# Designing a nanobody against a Pontibacter RelE/ParE toxin

The target was a type II toxin-antitoxin system RelE/ParE family toxin from Pontibacter.

Target sequence: MQLGQKEVIWSQKASDEYLATLSYVLEEWGDSAADKFETTIQMQIQRIAQNPQQFPVVSKSKNVRRCVATPHNSLFFRETETQIQILTCFDNRQNPDKLEL

Starting nanobody, numbered sequentially along the chain: QVQLVESGGGLVQAGGSLRLSCAASGYTYSVRTYGWFRQAPGKEREGVAAMSTRVGATLYADSVKGRFTISRDKGKNTVYLQMDSLKPEDTATYYCAAAKHATTFDDFDHWGQGTQVTVSS

A model of the two together, with the target as the first chain:
């Protein structure tokens, strides 16, 4: 147990995006690839919870930071006084203008 | 084999709250998704909520969004369903479920015995 870690909460948007990506990976690449994807995201969530400030700010007004979690996916998140909020699990190949925070 | 045992069901007035618990035991290390389902008399069993054990991503049926919250205590290997703003339509037997991978409610293959929730008007 690590002291001072905030609870990580996934928005419904982020959850839907994550599950869609996981479904795609399962269908195209099978169980082993899906396990690796889940483990990678889990590890990056732990890094965010331990030290959210290691990740660059991409919106100062909304206090949003970006973790490039896999070659194809970024986690955009916000730290509040009590929580880490995962806002989107964004496909990096999309037009950045489609990013809605 | 994973074994799932639900508890916390009961009788509650409309507008009230109830928290269901599911204790998981056995081969739980292969479970990547836990879920809650319900079945009212004369109806098919339907998915209510699900969550990933690895990252905490969630899935909810439209009928319960904003009222029900799935959560998990990793240390106790226990899954919860917090049910707020209950309606008579929520009356059903509630089942805990598990899957290796589930991205929809159709992917679950392990089930508990169920716990009854009755919401009076």
């Amino acid at each position: 147990m690590q002291l001072g870690q905030k609870e990580v909460i996934w928005s419904q948007k982020a959850s839907d995006e994550y599950l869609a990506t996981l479904s795609y990976v399962l269908e195209e690449w099978g169980d082993s690839a899906a396990d690796k994807f889940e483990t990678t995201i889990q590890m990056q969530i732990q890094r965010i919870a331990q030290n959210p400030q290691q990740f660059p700010v991409v919106s100062k007004s909304k206090n949003v930071r970006r973790c490039v979690a896999t070659p194809h996916n970024s986690l955009f998140f916000r730290e509040t006084e009590t929580q880490i909020q995962i806002l989107t699990c964004f496909d990096n190949r999309q037009n950045p203008d489609k990013l809605e925070l | 084999q994973v074994q799932l045992v639900e508890s916390g069901g009961g009788l509650v007035q409309a507008g009230g709250s109830l928290r269901l618990s599911c204790a998981a035991s056995g081969y739980t290390y292969s479970v990547r998704t836990y879920g809650w389902f319900r079945q009212a008399p004369g109806k098919e069993r339907e998915g209510v909520a699900a969550m990933s054990t690895r990252v905490g991503a969630t899935l909810y049926a439209d009928s319960v969004k904003g009222r029900f919250t799935i959560s998990r205590d990793k240390g106790k290997n226990t899954v919860y369903l917090q049910m707020d703003s209950l309606k008579p339509e929520d009356t059903a037997t509630y089942y805990c479920a598990a899957a290796k991978h589930a991205t929809t409610f159709d992917d679950f293959d392990h089930w508990g015995q169920g716990t009854q929730v009755t919401v009076s008007s």

All structures and outcomes here were computed rather than measured, with each effect judged by comparing predicted interfaces.

1. The nanobody replacements R32K and V55I were predicted to weaken binding, so the starting design remained the running best. In CDR1, R32 had formed salt bridges with the target's D35 and E38, whereas lysine kept only D35. In CDR2, I55 preserved valine's backbone hydrogen bond to target W10 and its packing against W10, Y18, I41 and Q42. Lysine's shorter reach or isoleucine's extra bulk could have been responsible.

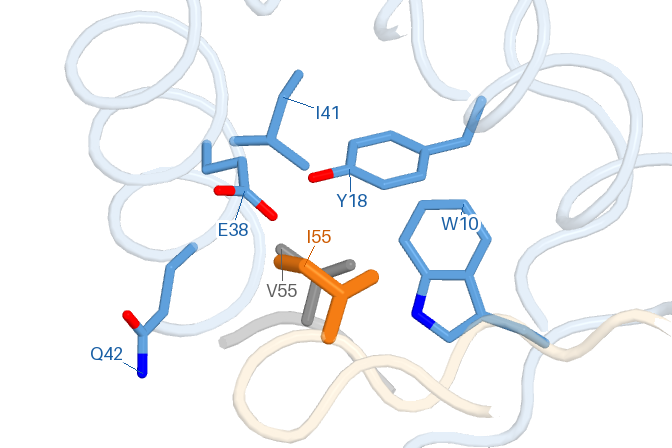
V55I beside target W10, Y18, E38, I41 and Q42, with the old side chain in gray, the new one in orange and target residues in blue. Each close-up shows one of several predicted models, with close polar atoms joined by dashes; the description keeps to bonds found in a majority of the models.

2. With G56T in CDR2 and A102V in CDR3, predicted affinity was lower. T56 only brushed the target's V8 and W10, while V102 packed against target L22, where alanine had merely grazed L19. The binder's T103 lost its own packing on L22, and R54 and H101 lost hydrogen bonds to target T39 and E38, respectively. Binder S52 gained a hydrogen bond to E38, but the rearrangement apparently cost more than it returned. Both replacements were dropped.

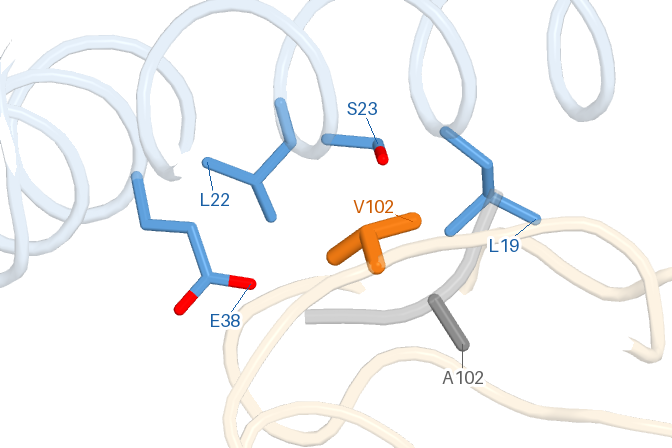
A102V near target L19, L22, S23 and E38, with the old binder laid onto the new pose.

3. R32Y with K100L left predicted affinity about the same, and neither was kept. Tyrosine gave up arginine's salt bridges and barely reached the target's D35. Position 100, in CDR3, made no steady contact as lysine or leucine. Meanwhile, binder R54 gained a hydrogen bond to the backbone of D35 and packed against target E38. That may have compensated, and it suggested that the charge at position 32 was not indispensable.

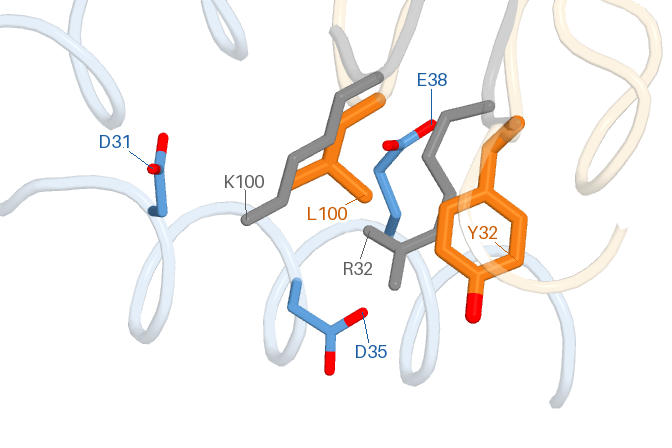
R32Y and K100L with target D31, D35 and E38.

4. The pair S52G and A102T made no appreciable difference to predicted binding and was not carried forward. S52, in CDR2, had lain at the edge of target E38, and A102 at the edge of target L19. Neither new residue made a steady contact. Binder A57 picked up packing on L19, while V55 lost its backbone hydrogen bond to target W10, a trade that seemed to even out.

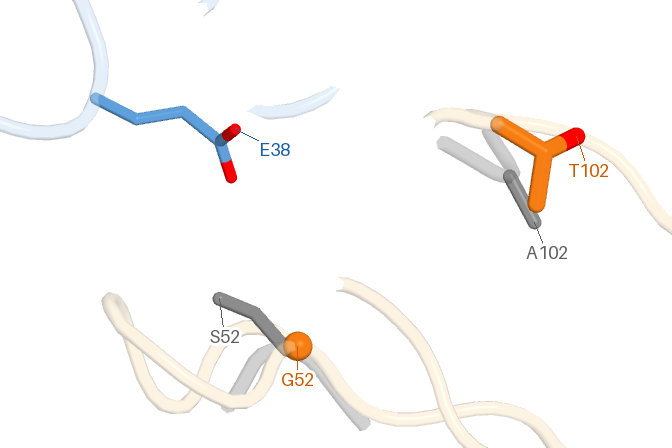
A102T and S52G with target E38.

5. A variant carrying S52V and V55Y was predicted to bind far worse, leaving the running best unchanged. The complex could not be modelled with confidence, so there were no new contacts to interpret. V55 had nestled among the target's W10, Y18, I41 and Q42, and a tyrosine ring may have been too large for that space. The branched valine at position 52 could also have disturbed CDR2.

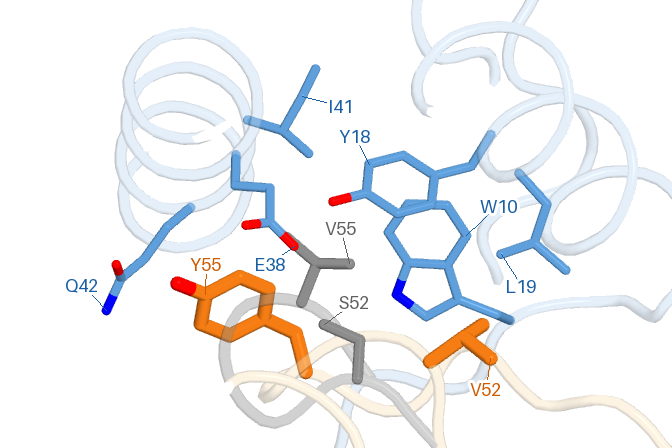
V55Y and S52V with target W10, Y18, L19, E38, I41 and Q42.

6. Predicted affinity held about level with R54K and T58V, both in CDR2, and the pair was set aside. Like arginine, K54 hydrogen-bonded to target T39 and packed on Q42. It added packing on E38 and a backbone hydrogen bond to Q42. V58 retained threonine's hydrogen bonds to target Q12 and S15. These came from the binder's backbone, which probably explained why the side-chain hydroxyl could be spared.

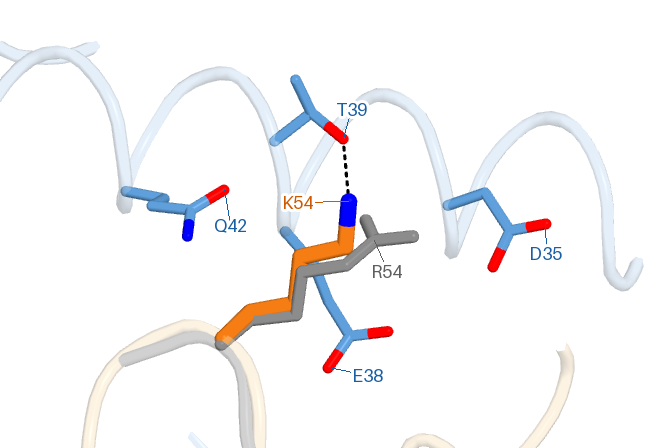
R54K beside target D35, E38, T39 and Q42.

7. T58S and H101Y together were predicted to improve binding, and this variant became the running best. S58 kept the backbone hydrogen bonds to target Q12 and S15. In CDR3, H101 had packed on target L26 and hydrogen-bonded to D35 and E38. Tyrosine spread across L22, L26, A34 and E38 and hydrogen-bonded to the backbone of D35, while binder T103 gained packing on target L19. The larger ring's broader coverage of the helical surface was the likeliest explanation, although it was not tested alone.

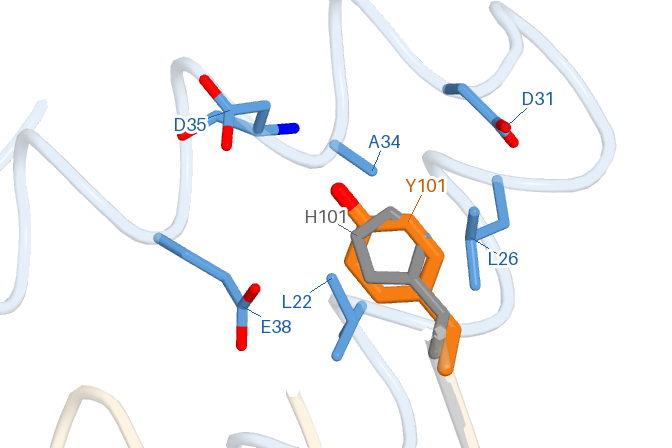
H101Y among target L22, L26, D31, A34, D35 and E38.

8. Introducing V55E and G56Q was predicted to impair binding severely, and both were discarded. No reliable pose emerged. Valine had occupied a largely hydrophobic site around the target's W10, Y18 and I41, where burying a carboxylate would be costly, particularly with the acidic target residue E38 nearby. G56 had only skimmed W10, but replacing it may also have restricted a backbone shape that the loop needed.

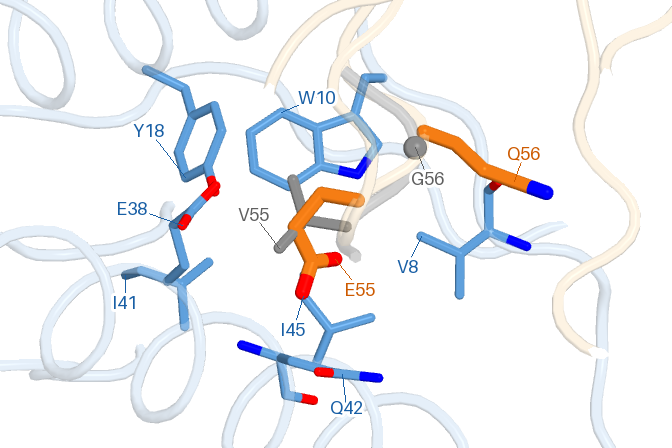
V55E and G56Q with target V8, W10, Y18, E38, I41, Q42 and I45.

9. Predicted affinity was much lower with S52P and L59P, so the running best stood. P52 packed on target L19, and P59 kept only a glancing contact with Q12, where leucine had also brushed D16 and L19. The whole pose shifted. Binder A57 gained contacts with target Q12 and S15, but V55 lost its backbone hydrogen bond to W10. Binder R54 lost a salt bridge to D35 and a backbone hydrogen bond to Q42, both present in the running best. Prolines flanking CDR2 plausibly distorted its backbone.

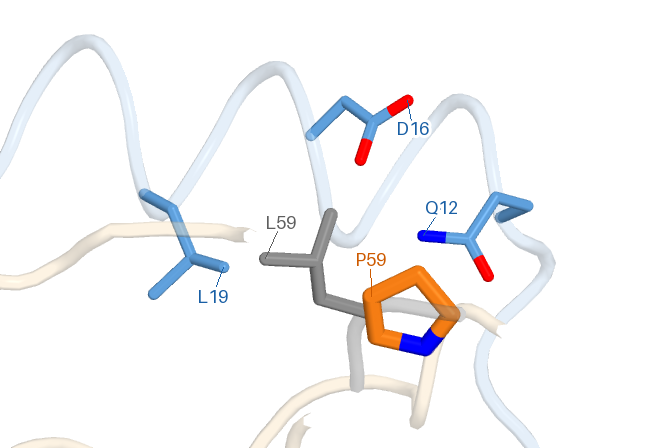
L59P near target Q12, D16 and L19.

10. The combination of R54I and Y101R was predicted to strengthen binding and became the new running best. I54 packed on target E38 and Q42, giving up arginine's polar contacts with D35, T39 and Q42. R101 retained tyrosine's packing on target L22, A34 and E38, though not L26, and formed salt bridges with D31, D35 and E38. A long, positive side chain seemed well matched to this acidic patch with its hydrophobic edge. Neither replacement was isolated, and the gain came despite binder K100 losing a salt bridge to D31 and T103 losing its packing on L19.

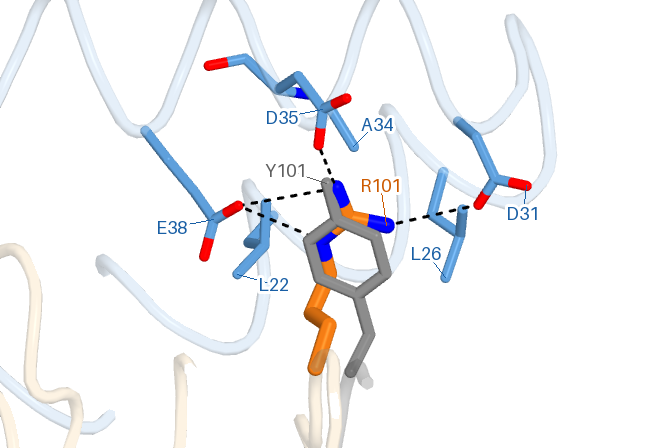
Y101R among target L22, L26, D31, A34, D35 and E38.

11. With A57I and A102I, the nanobody was predicted to bind much worse, and neither replacement survived. Its position on the target became uncertain. A57 had lain against the target's W10, S15 and Y18, where there may have been little room beyond a methyl group. A102 had scarcely touched target L19, but added bulk there could have contributed too.

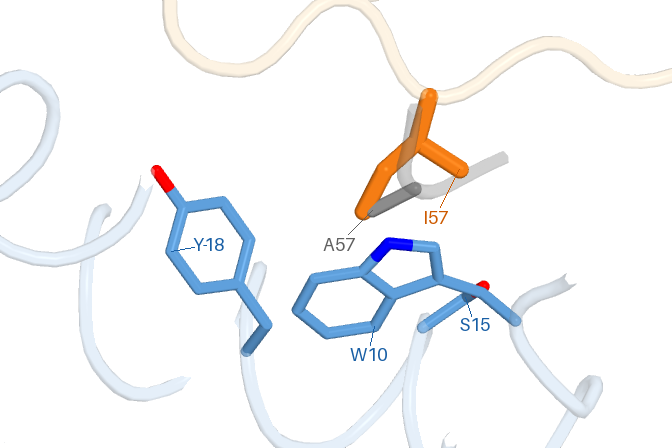
A57I beside target W10, S15 and Y18.

12. Predicted affinity was higher with V31T in CDR1 and D107G in CDR3, and both joined the running best. Neither position made steady contact with the target before or after, so direct contacts did not explain the result. Elsewhere, binder K100 regained its salt bridge with target D31. Removing a negative charge from CDR3 might have freed that lysine or altered the loop's shape, but this remained speculation.

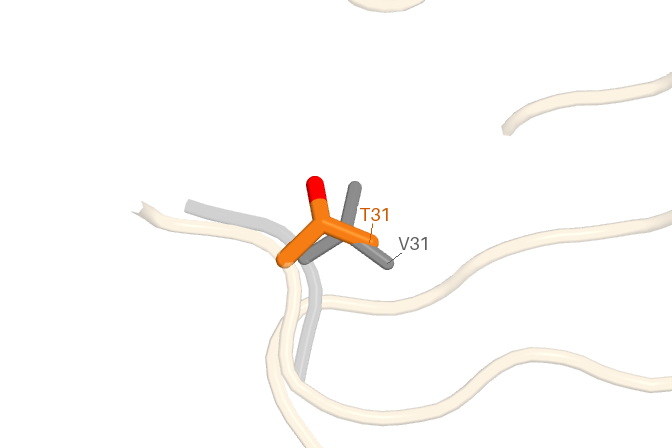
V31T, with no target residue close enough to be drawn.

13. I54V with A57R was predicted to weaken binding sharply and was not retained. The prediction gave no dependable pose. Valine was a modest trim of the isoleucine that had packed on target E38 and Q42. Arginine, by contrast, put a long, charged side chain where alanine had fitted against target W10, S15 and Y18, making it the more likely cause.

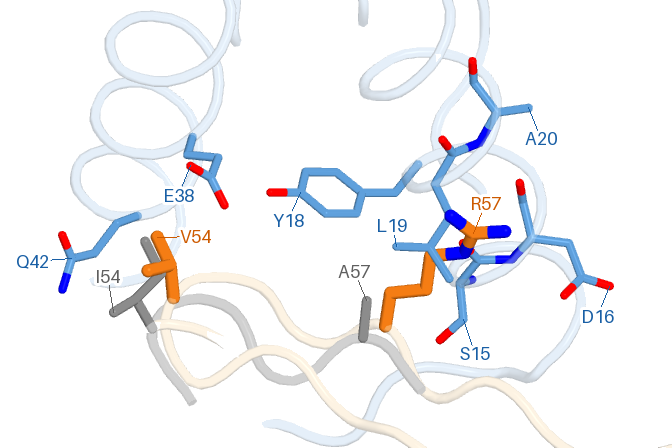
A57R and I54V laid onto the earlier design's pose, with target S15, D16, Y18, L19, A20, E38 and Q42.

14. The variant with I54S and S58T was predicted to bind about as well as the running best, which stayed in place. S54 still packed on target E38, added a hydrogen bond to it, and swapped packing on Q42 for a backbone hydrogen bond. T58 preserved the backbone hydrogen bonds to target Q12 and S15. Binder R32 gained packing on E38 as R101 lost it. Position 54 thus appeared able to work through either polar or nonpolar contacts.

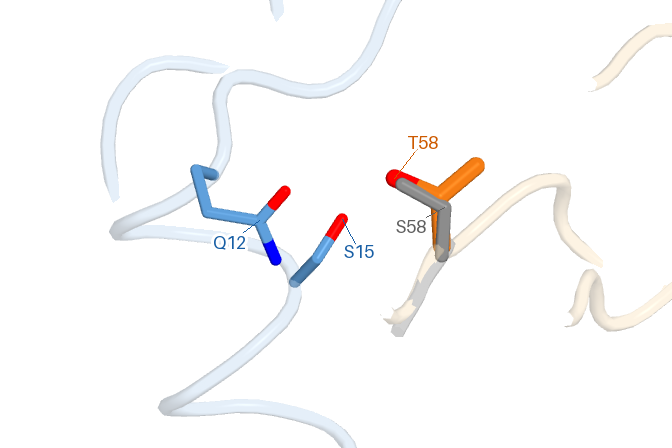
S58T beside target Q12 and S15.

15. V55I and A57V lowered predicted affinity and were left behind. I55 reproduced valine's contacts, and V57 added target L19 to alanine's packing on W10, S15 and Y18. However, binder I54 lost its packing on target E38, and S58 lost its backbone hydrogen bond to S15. The larger side chains may have nudged CDR2 out of its close fit.

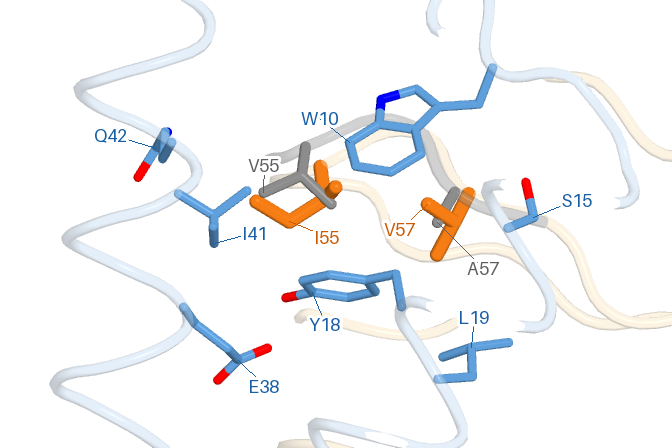
V55I and A57V with target W10, S15, Y18, L19, E38, I41 and Q42.

16. For R32I with V55S, predicted affinity was far lower, and the running best was unchanged. I32 made no steady contact, forfeiting the salt bridges to target D35 and E38. S55 kept the backbone hydrogen bond to target W10 but packed only on Y18, no longer on W10, I41 or Q42. Since variant 3 had tolerated losing R32, albeit in a different background, the lost hydrophobic packing seemed the stronger explanation.

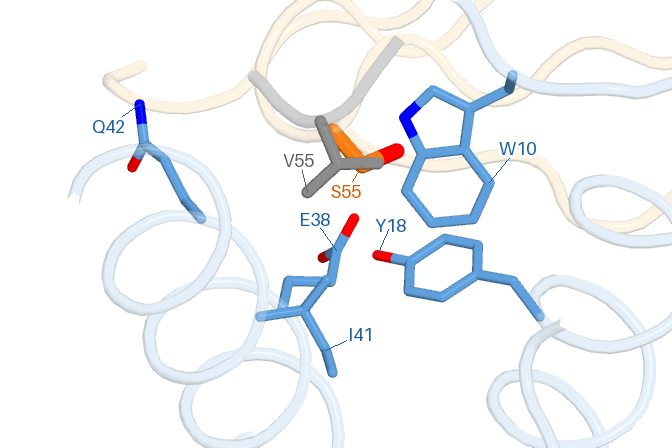
V55S with target W10, Y18, E38, I41 and Q42.

The overall best was variant 12, which differed from the start by V31T, R54I, T58S, H101R and D107G. It had a confidently modelled interface and was predicted to bind far better than the starting nanobody.

Final sequence: QVQLVESGGGLVQAGGSLRLSCAASGYTYSTRTYGWFRQAPGKEREGVAAMSTIVGASLYADSVKGRFTISRDKGKNTVYLQMDSLKPEDTATYYCAAAKRATTFDGFDHWGQGTQVTVSS

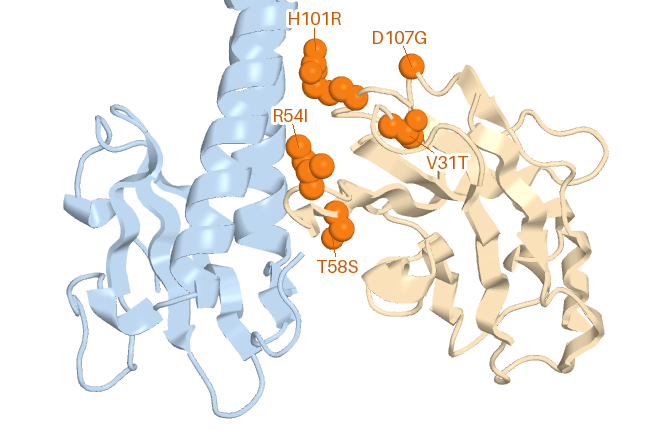
The whole final complex, with the target in pale blue, the binder in pale orange and side chains that differ from the start as orange spheres.

Against this target, the predictions favored a compact CDR2, with valine at binder position 55 against target W10, Y18, I41 and Q42, and alanine at 57 against W10, S15 and Y18. Every variant that changed either was predicted to bind worse, although each carried a second replacement. Binder position 58 bonded to target Q12 and S15 through its backbone and accepted serine, threonine or valine. Position 54 was also permissive, accommodating arginine, lysine, isoleucine or serine.

Across the target's acidic D31, D35 and E38, the predictions favored positive side chains. Binder R101 combined salt bridges with packing on target L22 and A34, supported by R32 and K100, while binder T103 covered target L22 and S23. The changes to avoid, on this evidence, were larger, charged or small polar residues at 55, extra bulk at 57, and prolines flanking CDR2. Replacing G56 or placing a larger hydrophobic residue at 102 also occurred only in variants with lower predicted affinity.